Scientist: The target is a thioredoxin domain-containing protein from Bacteria candidate phyla: MLLFFYGEECPHCHRMMPLLDRLEAEHSVKFQRLETWHNAENARKLKEYDPGGEKCGGVPFFFNINTQAFVCGEVAYEDLLPLIGDAEEADA

The starting antibody Fv, numbered sequentially along each chain, is: VH: QVQLVQSGAEVKKPGASVKVSCKASGYTFTDHMINWVRQAPGQGLEWMGWIWPKSGVTNYAQKVQGRVTMTADTSTSTAYMDLRSLRSDDTAVYYCARDLIDDDTTSLASLYVWGQGTTVTVSS VL: DIVMTQTPLSLSVTPGQPASISCKSSQSLSDFNGKNYLYWYLQKPGQPPQLLIYEASNRASGVPDRFSGSGSGTDFTLKISRVEAEDVGIYYCMQDIQDPYTFGQGTKVEIK

Modelled complex:
Amino acid sequence: MLLFFYGEECPHCHRMMPLLDRLEAEHSVKFQRLETWHNAENARKLKEYDPGGEKCGGVPFFFNINTQAFVCGEVAYEDLLPLIGDAEEADA
Amino acid sequence: QVQLVQSGAEVKKPGASVKVSCKASGYTFTDHMINWVRQAPGQGLEWMGWIWPKSGVTNYAQKVQGRVTMTADTSTSTAYMDLRSLRSDDTAVYYCARDLIDDDTTSLASLYVWGQGTTVTVSS
Amino acid sequence: DIVMTQTPLSLSVTPGQPASISCKSSQSLSDFNGKNYLYWYLQKPGQPPQLLIYEASNRASGVPDRFSGSGSGTDFTLKISRVEAEDVGIYYCMQDIQDPYTFGQGTKVEIK
């Protein structure tokens, strides 16, 4: 399961969304996109997967539950690829 | 080629409003944020806010909060900045600017492609 | 708000000589990955700003290699190894790590 934690007013998060759209289309994967600045349940999930902020300390935060791979902040498209290695089960 | 073309110069009186347009071309309008930056004569650059055209989400600089509305018309690929209750210190060149997210690059910068600027003069 | 402080505010350079501009921020511009959200722009008279350097040290497309950026955290430097006539204008540093985005005051570079 692939997660993307973001904030609605977070410009860095919005700049990553087109790259995430491309990743989903090109590799036939889907991220659960979890807004954390106005959603208390998702904010709690962010703390669950990034306890003490030791991984990213905020958003944007990309996480693969199965592999524990993660990516923090604004990154290049190629830096997202390690997230989907084990999550891309079809045809791969 | 990515291009931002702004509306023409405006002369306004204090208390009036101005609406500046920013027509985008050469890219998918809904994939990129539009920022607004102004520059008073002989002064530095001042960020005013951004809009995410897909959702209409905005964030405004505190100095203009309550007087500015930024909108986007996705059917015409045009962003707008509406500044109300104009004062003489709103006299400036107003720029729209698009971020850098390009298929050929890995870099991300929020102010990469700039419009030509729109001069707004507020005088009694 | 993150305050961006440039020094000097004005610089008069003999053609072919180096120039150096400092930008200091009131708080770190580095994220957890060490990426620096610091940018340098050149504004020529009557023109919009143009991006020179992104992420503190990377030249934007088409920018000559005489321009180099360095620094991290709160201290950043733009260097022009040999100033040419086309390099005249006002140089700004800018941060976009958080809202509001803020600029330095500008450094006017001119040829003497």

All structures and outcomes here are a model's predictions, plausible but untested by experiment.

What does heavy-chain I101Y + light-chain D31T do, in CDR-H3 and CDR-L1?

Colleague: That candidate is a poorer predicted binder. Neither original residue touches the target steadily, and the new complex is too uncertain to explain the loss.

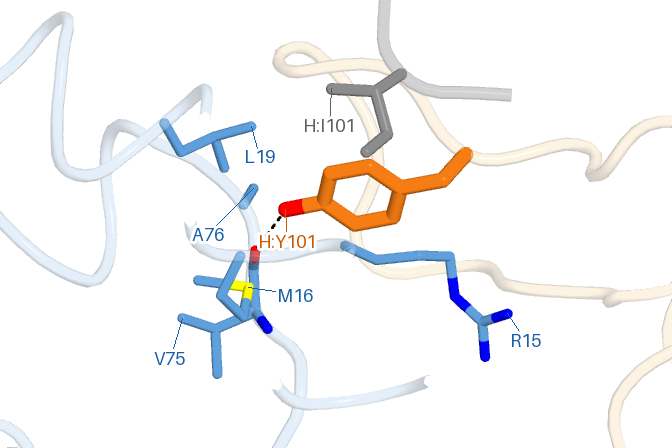
Heavy-chain I101Y near target R15, M16 and L19, with the old side chain gray, the new one orange and target residues blue. Each close-up shows one of several predicted models, with close polar atoms joined by dashes; only those that persist from model to model count as bonds in the text.

Scientist: And heavy-chain M33F + W52F, in CDR-H1 and CDR-H2?

Colleague: Predicted binding is much weaker. M33 rests on target P11, while W52 lies against target H14 and P18 and hydrogen-bonds to H14. Phenylalanine cannot make that bond, but no reliable pose emerges, and either substitution could be responsible.

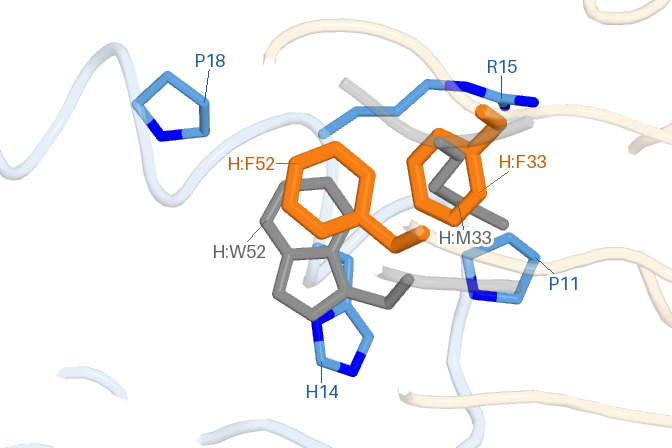
Heavy-chain M33F + W52F beside target P11, H14, R15 and P18.

Scientist: What about heavy-chain S110A + light-chain N33L?

Colleague: It is computed to be strongly unfavorable. S110 grazes target R15, and N33, in CDR-L1, hydrogen-bonds to the target's C72 backbone. Both replacements remove polar groups, though the model cannot place this candidate well enough to show what that changes.

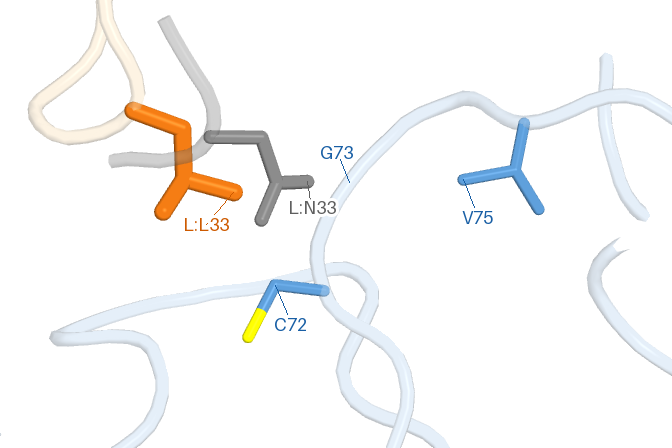
Light-chain N33L beside target C72, G73 and V75.

Scientist: How does heavy-chain T105N fare, in CDR-H3?

Colleague: It is predicted to bind more tightly and becomes the running best. Threonine makes no lasting contact, whereas asparagine reaches P18, L19 and R22 on a target helix. Heavy-chain D103 and light-chain D96 also gain backbone hydrogen bonds to target R22 and R15, respectively, so the benefit may extend beyond one side chain.

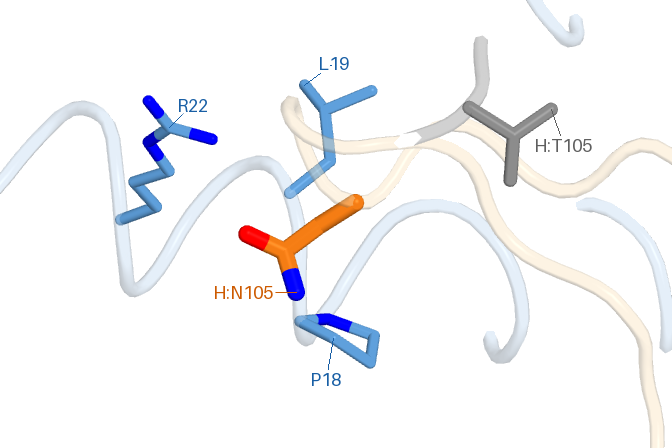
Heavy-chain T105N with target P18, L19 and R22, the old binder overlaid on the new pose.

Scientist: Then heavy-chain L108P + light-chain D99E, one in each CDR3?

Colleague: This is a better predicted binder, and both substitutions carry forward. Leucine has no stable contact, but proline nestles against target R15, E74 and V75, perhaps helped by its ring stiffening the loop. E99 only brushes target P11, which D99 presses against. The antibody also shifts, bringing heavy-chain H32 onto target P18 and breaking heavy-chain K54's salt bridge to target D21, so credit is hard to assign.

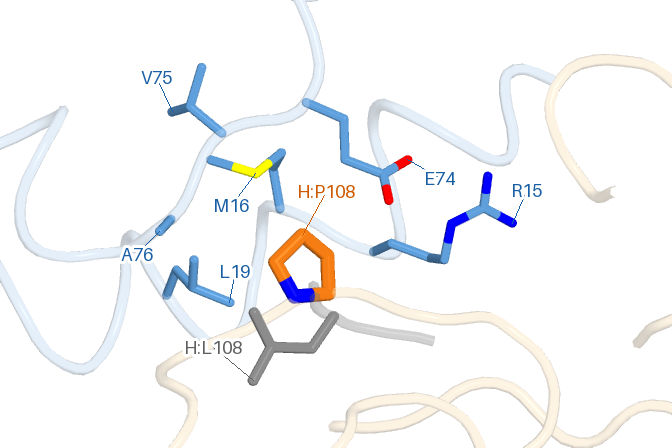
Heavy-chain L108P with target R15, E74 and V75, the old binder overlaid on the new pose.

Scientist: What happens with light-chain F32Y + E99H?

Colleague: The pair is computed to be very unfavorable. F32, in CDR-L1, lies against target C72, and E99 skims target P11. The substitutions add a hydroxyl and remove a negative charge, but without a dependable pose the cause stays open.

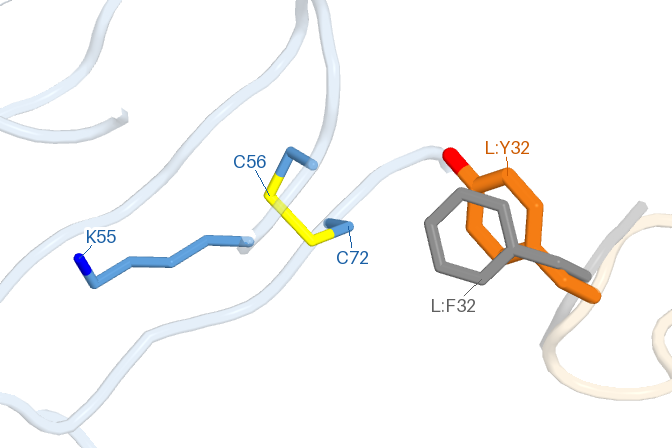
Light-chain F32Y near target K55, C56 and C72, laid onto the earlier design's pose.

Scientist: And heavy-chain D104S + light-chain D31Y?

Colleague: It is predicted to bind more weakly. Position 104 keeps its backbone hydrogen bond to target R22. Y31 reaches target C72 and G73 and bonds to the V59 backbone, whereas aspartate only grazes target E74. However, light-chain K35 loses its salt bridge to E74, which may outweigh those additions.

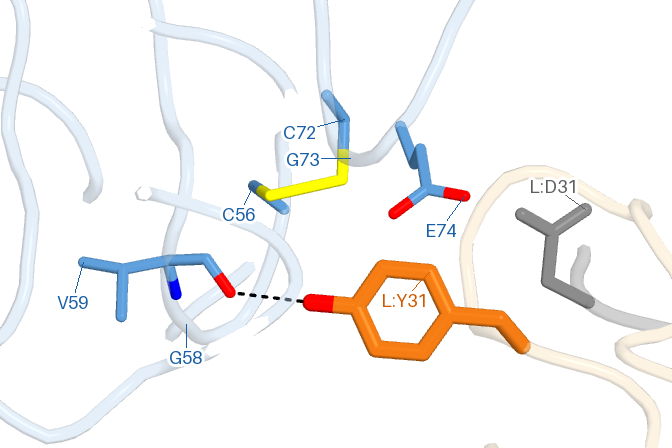
Light-chain D31Y among target V59, C72, G73 and E74.

Scientist: What of heavy-chain L100G + D104E, both in CDR-H3?

Colleague: The change is computed to be favorable, giving a new running best. Glycine gives up leucine's contacts with target R15, P18 and L19, while E104 keeps the backbone bond to target R22. Heavy-chain D99 now forms a salt bridge with R15, and heavy-chain S110 a hydrogen bond. Removing leucine may let these polar partners approach the arginine, though glutamate could contribute too.

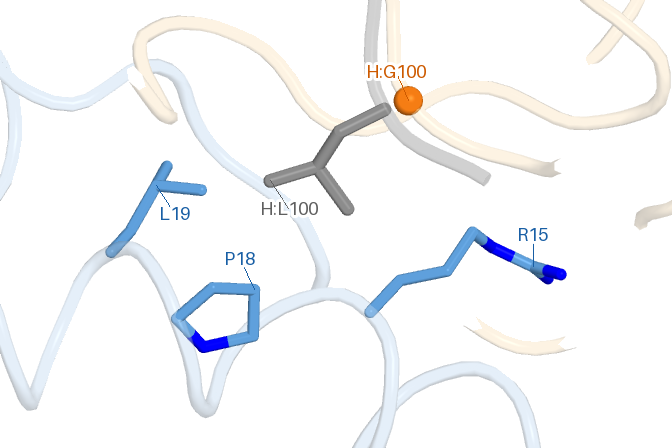
Heavy-chain L100G beside target R15, P18 and L19.

Scientist: Suppose we take heavy-chain W52K alone?

Colleague: That makes a far poorer predicted binder. Like tryptophan, lysine hydrogen-bonds to target H14 and touches H14 and M17. Yet heavy-chain M33 loses target P11 and H14, and heavy-chain W50 loses target E9. A broad ring may support this patch in a way a flexible, charged chain cannot.

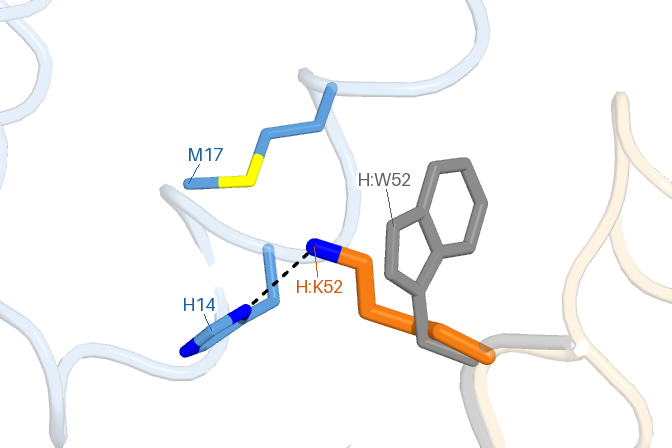
Heavy-chain W52K with target H14 and M17, the old binder overlaid on the new pose.

Scientist: How about heavy-chain S110A + light-chain F32I?

Colleague: Predicted binding weakens. Alanine cannot keep serine's hydrogen bond to target R15, and isoleucine only skims target K55, C56 and C72, where phenylalanine sits against C72. Either loss could matter.

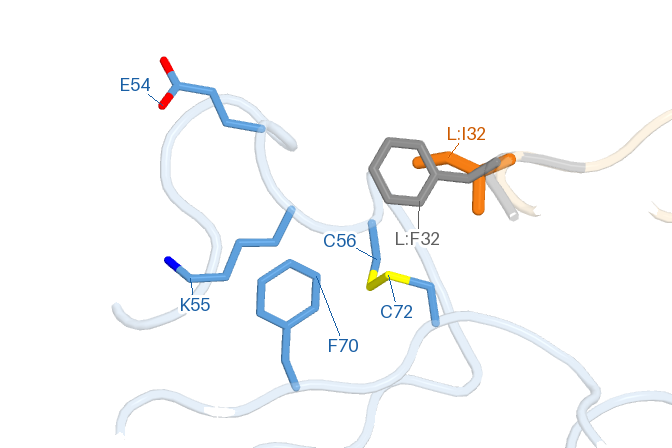
Light-chain F32I near target K55, C56 and C72.

Scientist: And heavy-chain V57I + light-chain E99S?

Colleague: It is predicted to bind far more weakly. In CDR-H2, valine touches target E8 and E9, but isoleucine keeps only E8. The shorter serine loses glutamate's contact with target P11. Heavy-chain M33 and W50 also leave target H14, suggesting that the whole patch loosens.

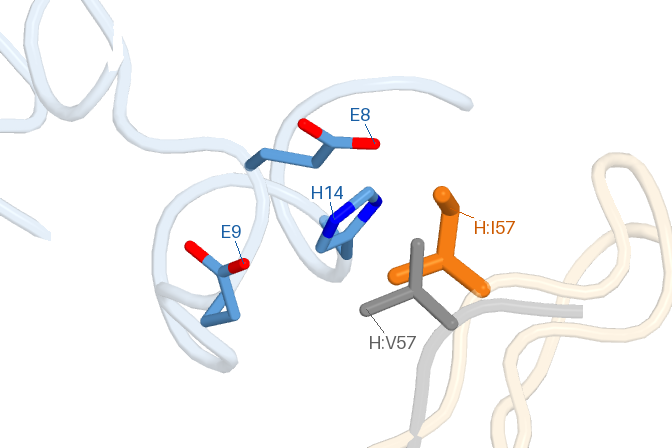
Heavy-chain V57I beside target E8, E9 and H14.

Scientist: What comes of heavy-chain W52Y + Y112L?

Colleague: Tighter predicted binding, so this becomes the running best. Tyrosine keeps a ring against target H14, though it loses the hydrogen bond and the contact with target M17. Position 112 stays off the target. CDR-H3 appears to resettle: I101, T106 and S107 gain contacts with target L19, Y77 and A76, respectively, while N105 leaves target P18. That may explain the gain, but neither substitution is isolated.

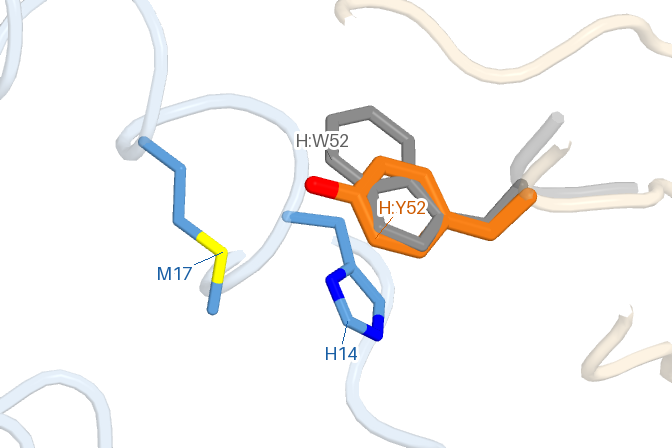
Heavy-chain W52Y beside target H14 and M17.

Scientist: What about heavy-chain M33Q + light-chain Y37R?

Colleague: Predicted binding is about unchanged, so the running best stands. Glutamine retains methionine's contact with target P11 and hydrogen-bonds to target H14. In CDR-L1, arginine gives up tyrosine's contact with target H12 and forms a salt bridge with target E74, but sits near the positive target R15. Light-chain K35 also loses its bond to the E74 backbone, so gains and losses may cancel.

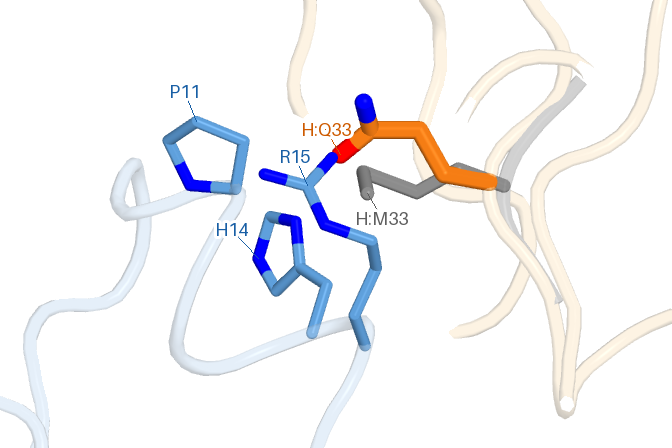
Heavy-chain M33Q among target P11, H14 and R15.

Scientist: And heavy-chain Y52R + light-chain N33L?

Colleague: This candidate is a much poorer predicted binder. Arginine leaves target H14 for M17 and P18 and approaches target R33, which probably repels it. Leucine loses asparagine's bond to the target's C72 backbone. The antibody shifts, pulling heavy-chain H32 and M33 off target P18 and P11.

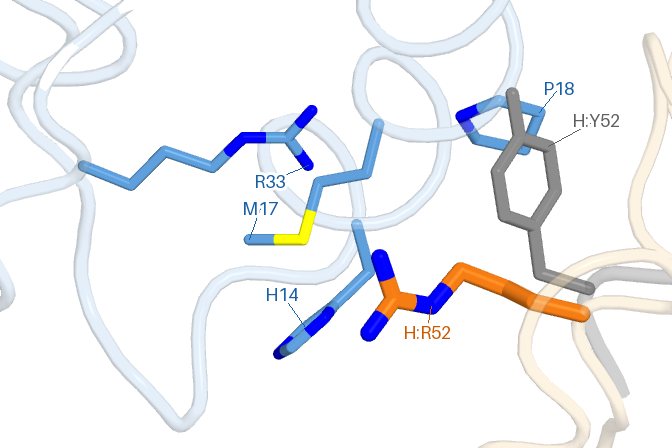
Heavy-chain Y52R with target H14, M17, P18 and R33, the old binder overlaid on the new pose.

Scientist: How does heavy-chain T106I + light-chain N33M compare?

Colleague: It is computed to be roughly neutral and is not kept. Isoleucine preserves threonine's packing on target Y77 and their backbone-to-backbone hydrogen bond, which needs no side-chain hydroxyl. Methionine trades the bond to target C72 for packing, so that bond seems replaceable.

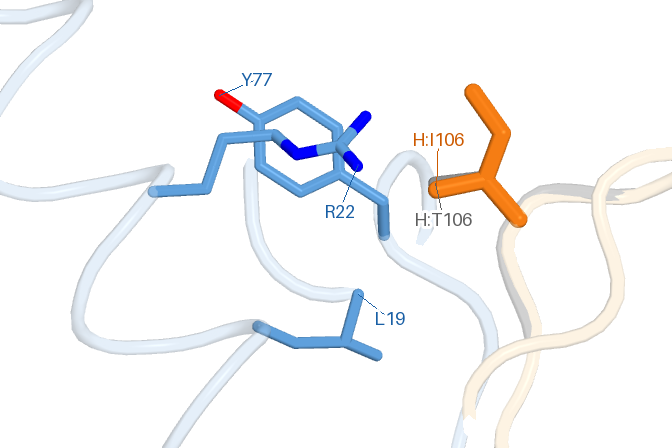
Heavy-chain T106I near target L19, R22 and Y77.

Scientist: And heavy-chain P108L + light-chain D96S?

Colleague: It is predicted to bind much more weakly. Leucine keeps proline's contacts with target R15, M16 and E74 and adds L19, but heavy-chain T106 and S107 lose target Y77 and A76. In CDR-L3, serine forfeits aspartate's salt bridge to R15 and backbone bond to target H12. Both loop shape and charge pairing may suffer.

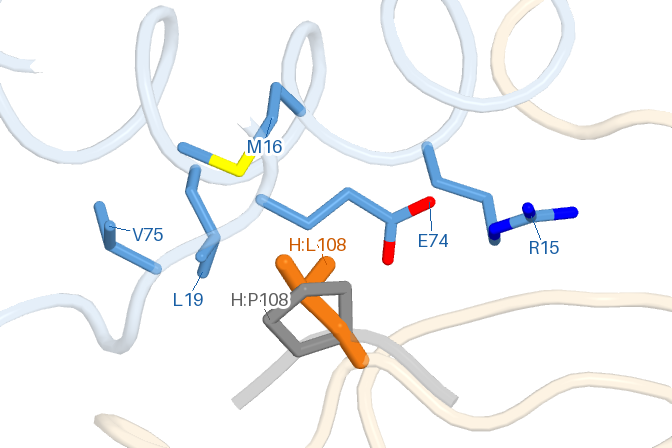
Heavy-chain P108L among target R15, M16, L19, E74 and V75.

Scientist: Which design is best overall?

Colleague: The one with heavy-chain W52Y + L100G + D104E + T105N + L108P + Y112L and light-chain D99E, a far better predicted binder than the start: VH: QVQLVQSGAEVKKPGASVKVSCKASGYTFTDHMINWVRQAPGQGLEWMGWIYPKSGVTNYAQKVQGRVTMTADTSTSTAYMDLRSLRSDDTAVYYCARDGIDDENTSPASLLVWGQGTTVTVSS VL: DIVMTQTPLSLSVTPGQPASISCKSSQSLSDFNGKNYLYWYLQKPGQPPQLLIYEASNRASGVPDRFSGSGSGTDFTLKISRVEAEDVGIYYCMQDIQEPYTFGQGTKVEIK

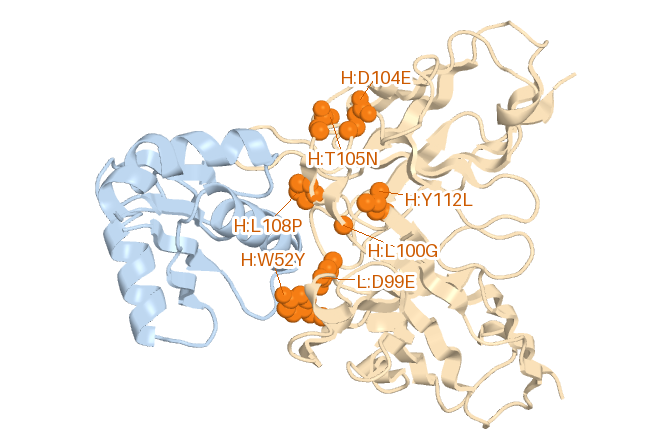
The final complex, target pale blue and antibody pale orange, with side chains that differ from the start as orange spheres.

Scientist: So what does this target want?

Colleague: The predictions favor acidic and hydrogen-bonding partners around target R15, supplied by heavy-chain D99 and light-chain D96 and Y101, and a positive partner for target E74, supplied by light-chain K35. Target E8, E9, P11 and H14 take packing from heavy-chain M33, W50, V57 and a tyrosine or tryptophan at 52. In CDR-H3, the favored combination has glycine at 100, proline at 108 and a backbone that meets target Y77 at 106. Light-chain F32 and N33 cover target C56 and C72.

The predictions argue against a positive charge at heavy-chain 52. More tentatively, since these substitutions come in pairs, they disfavor removing R15's polar partners, replacing light-chain F32 or putting leucine at light-chain 33. A new contact seems worth little if it dislodges its neighbors.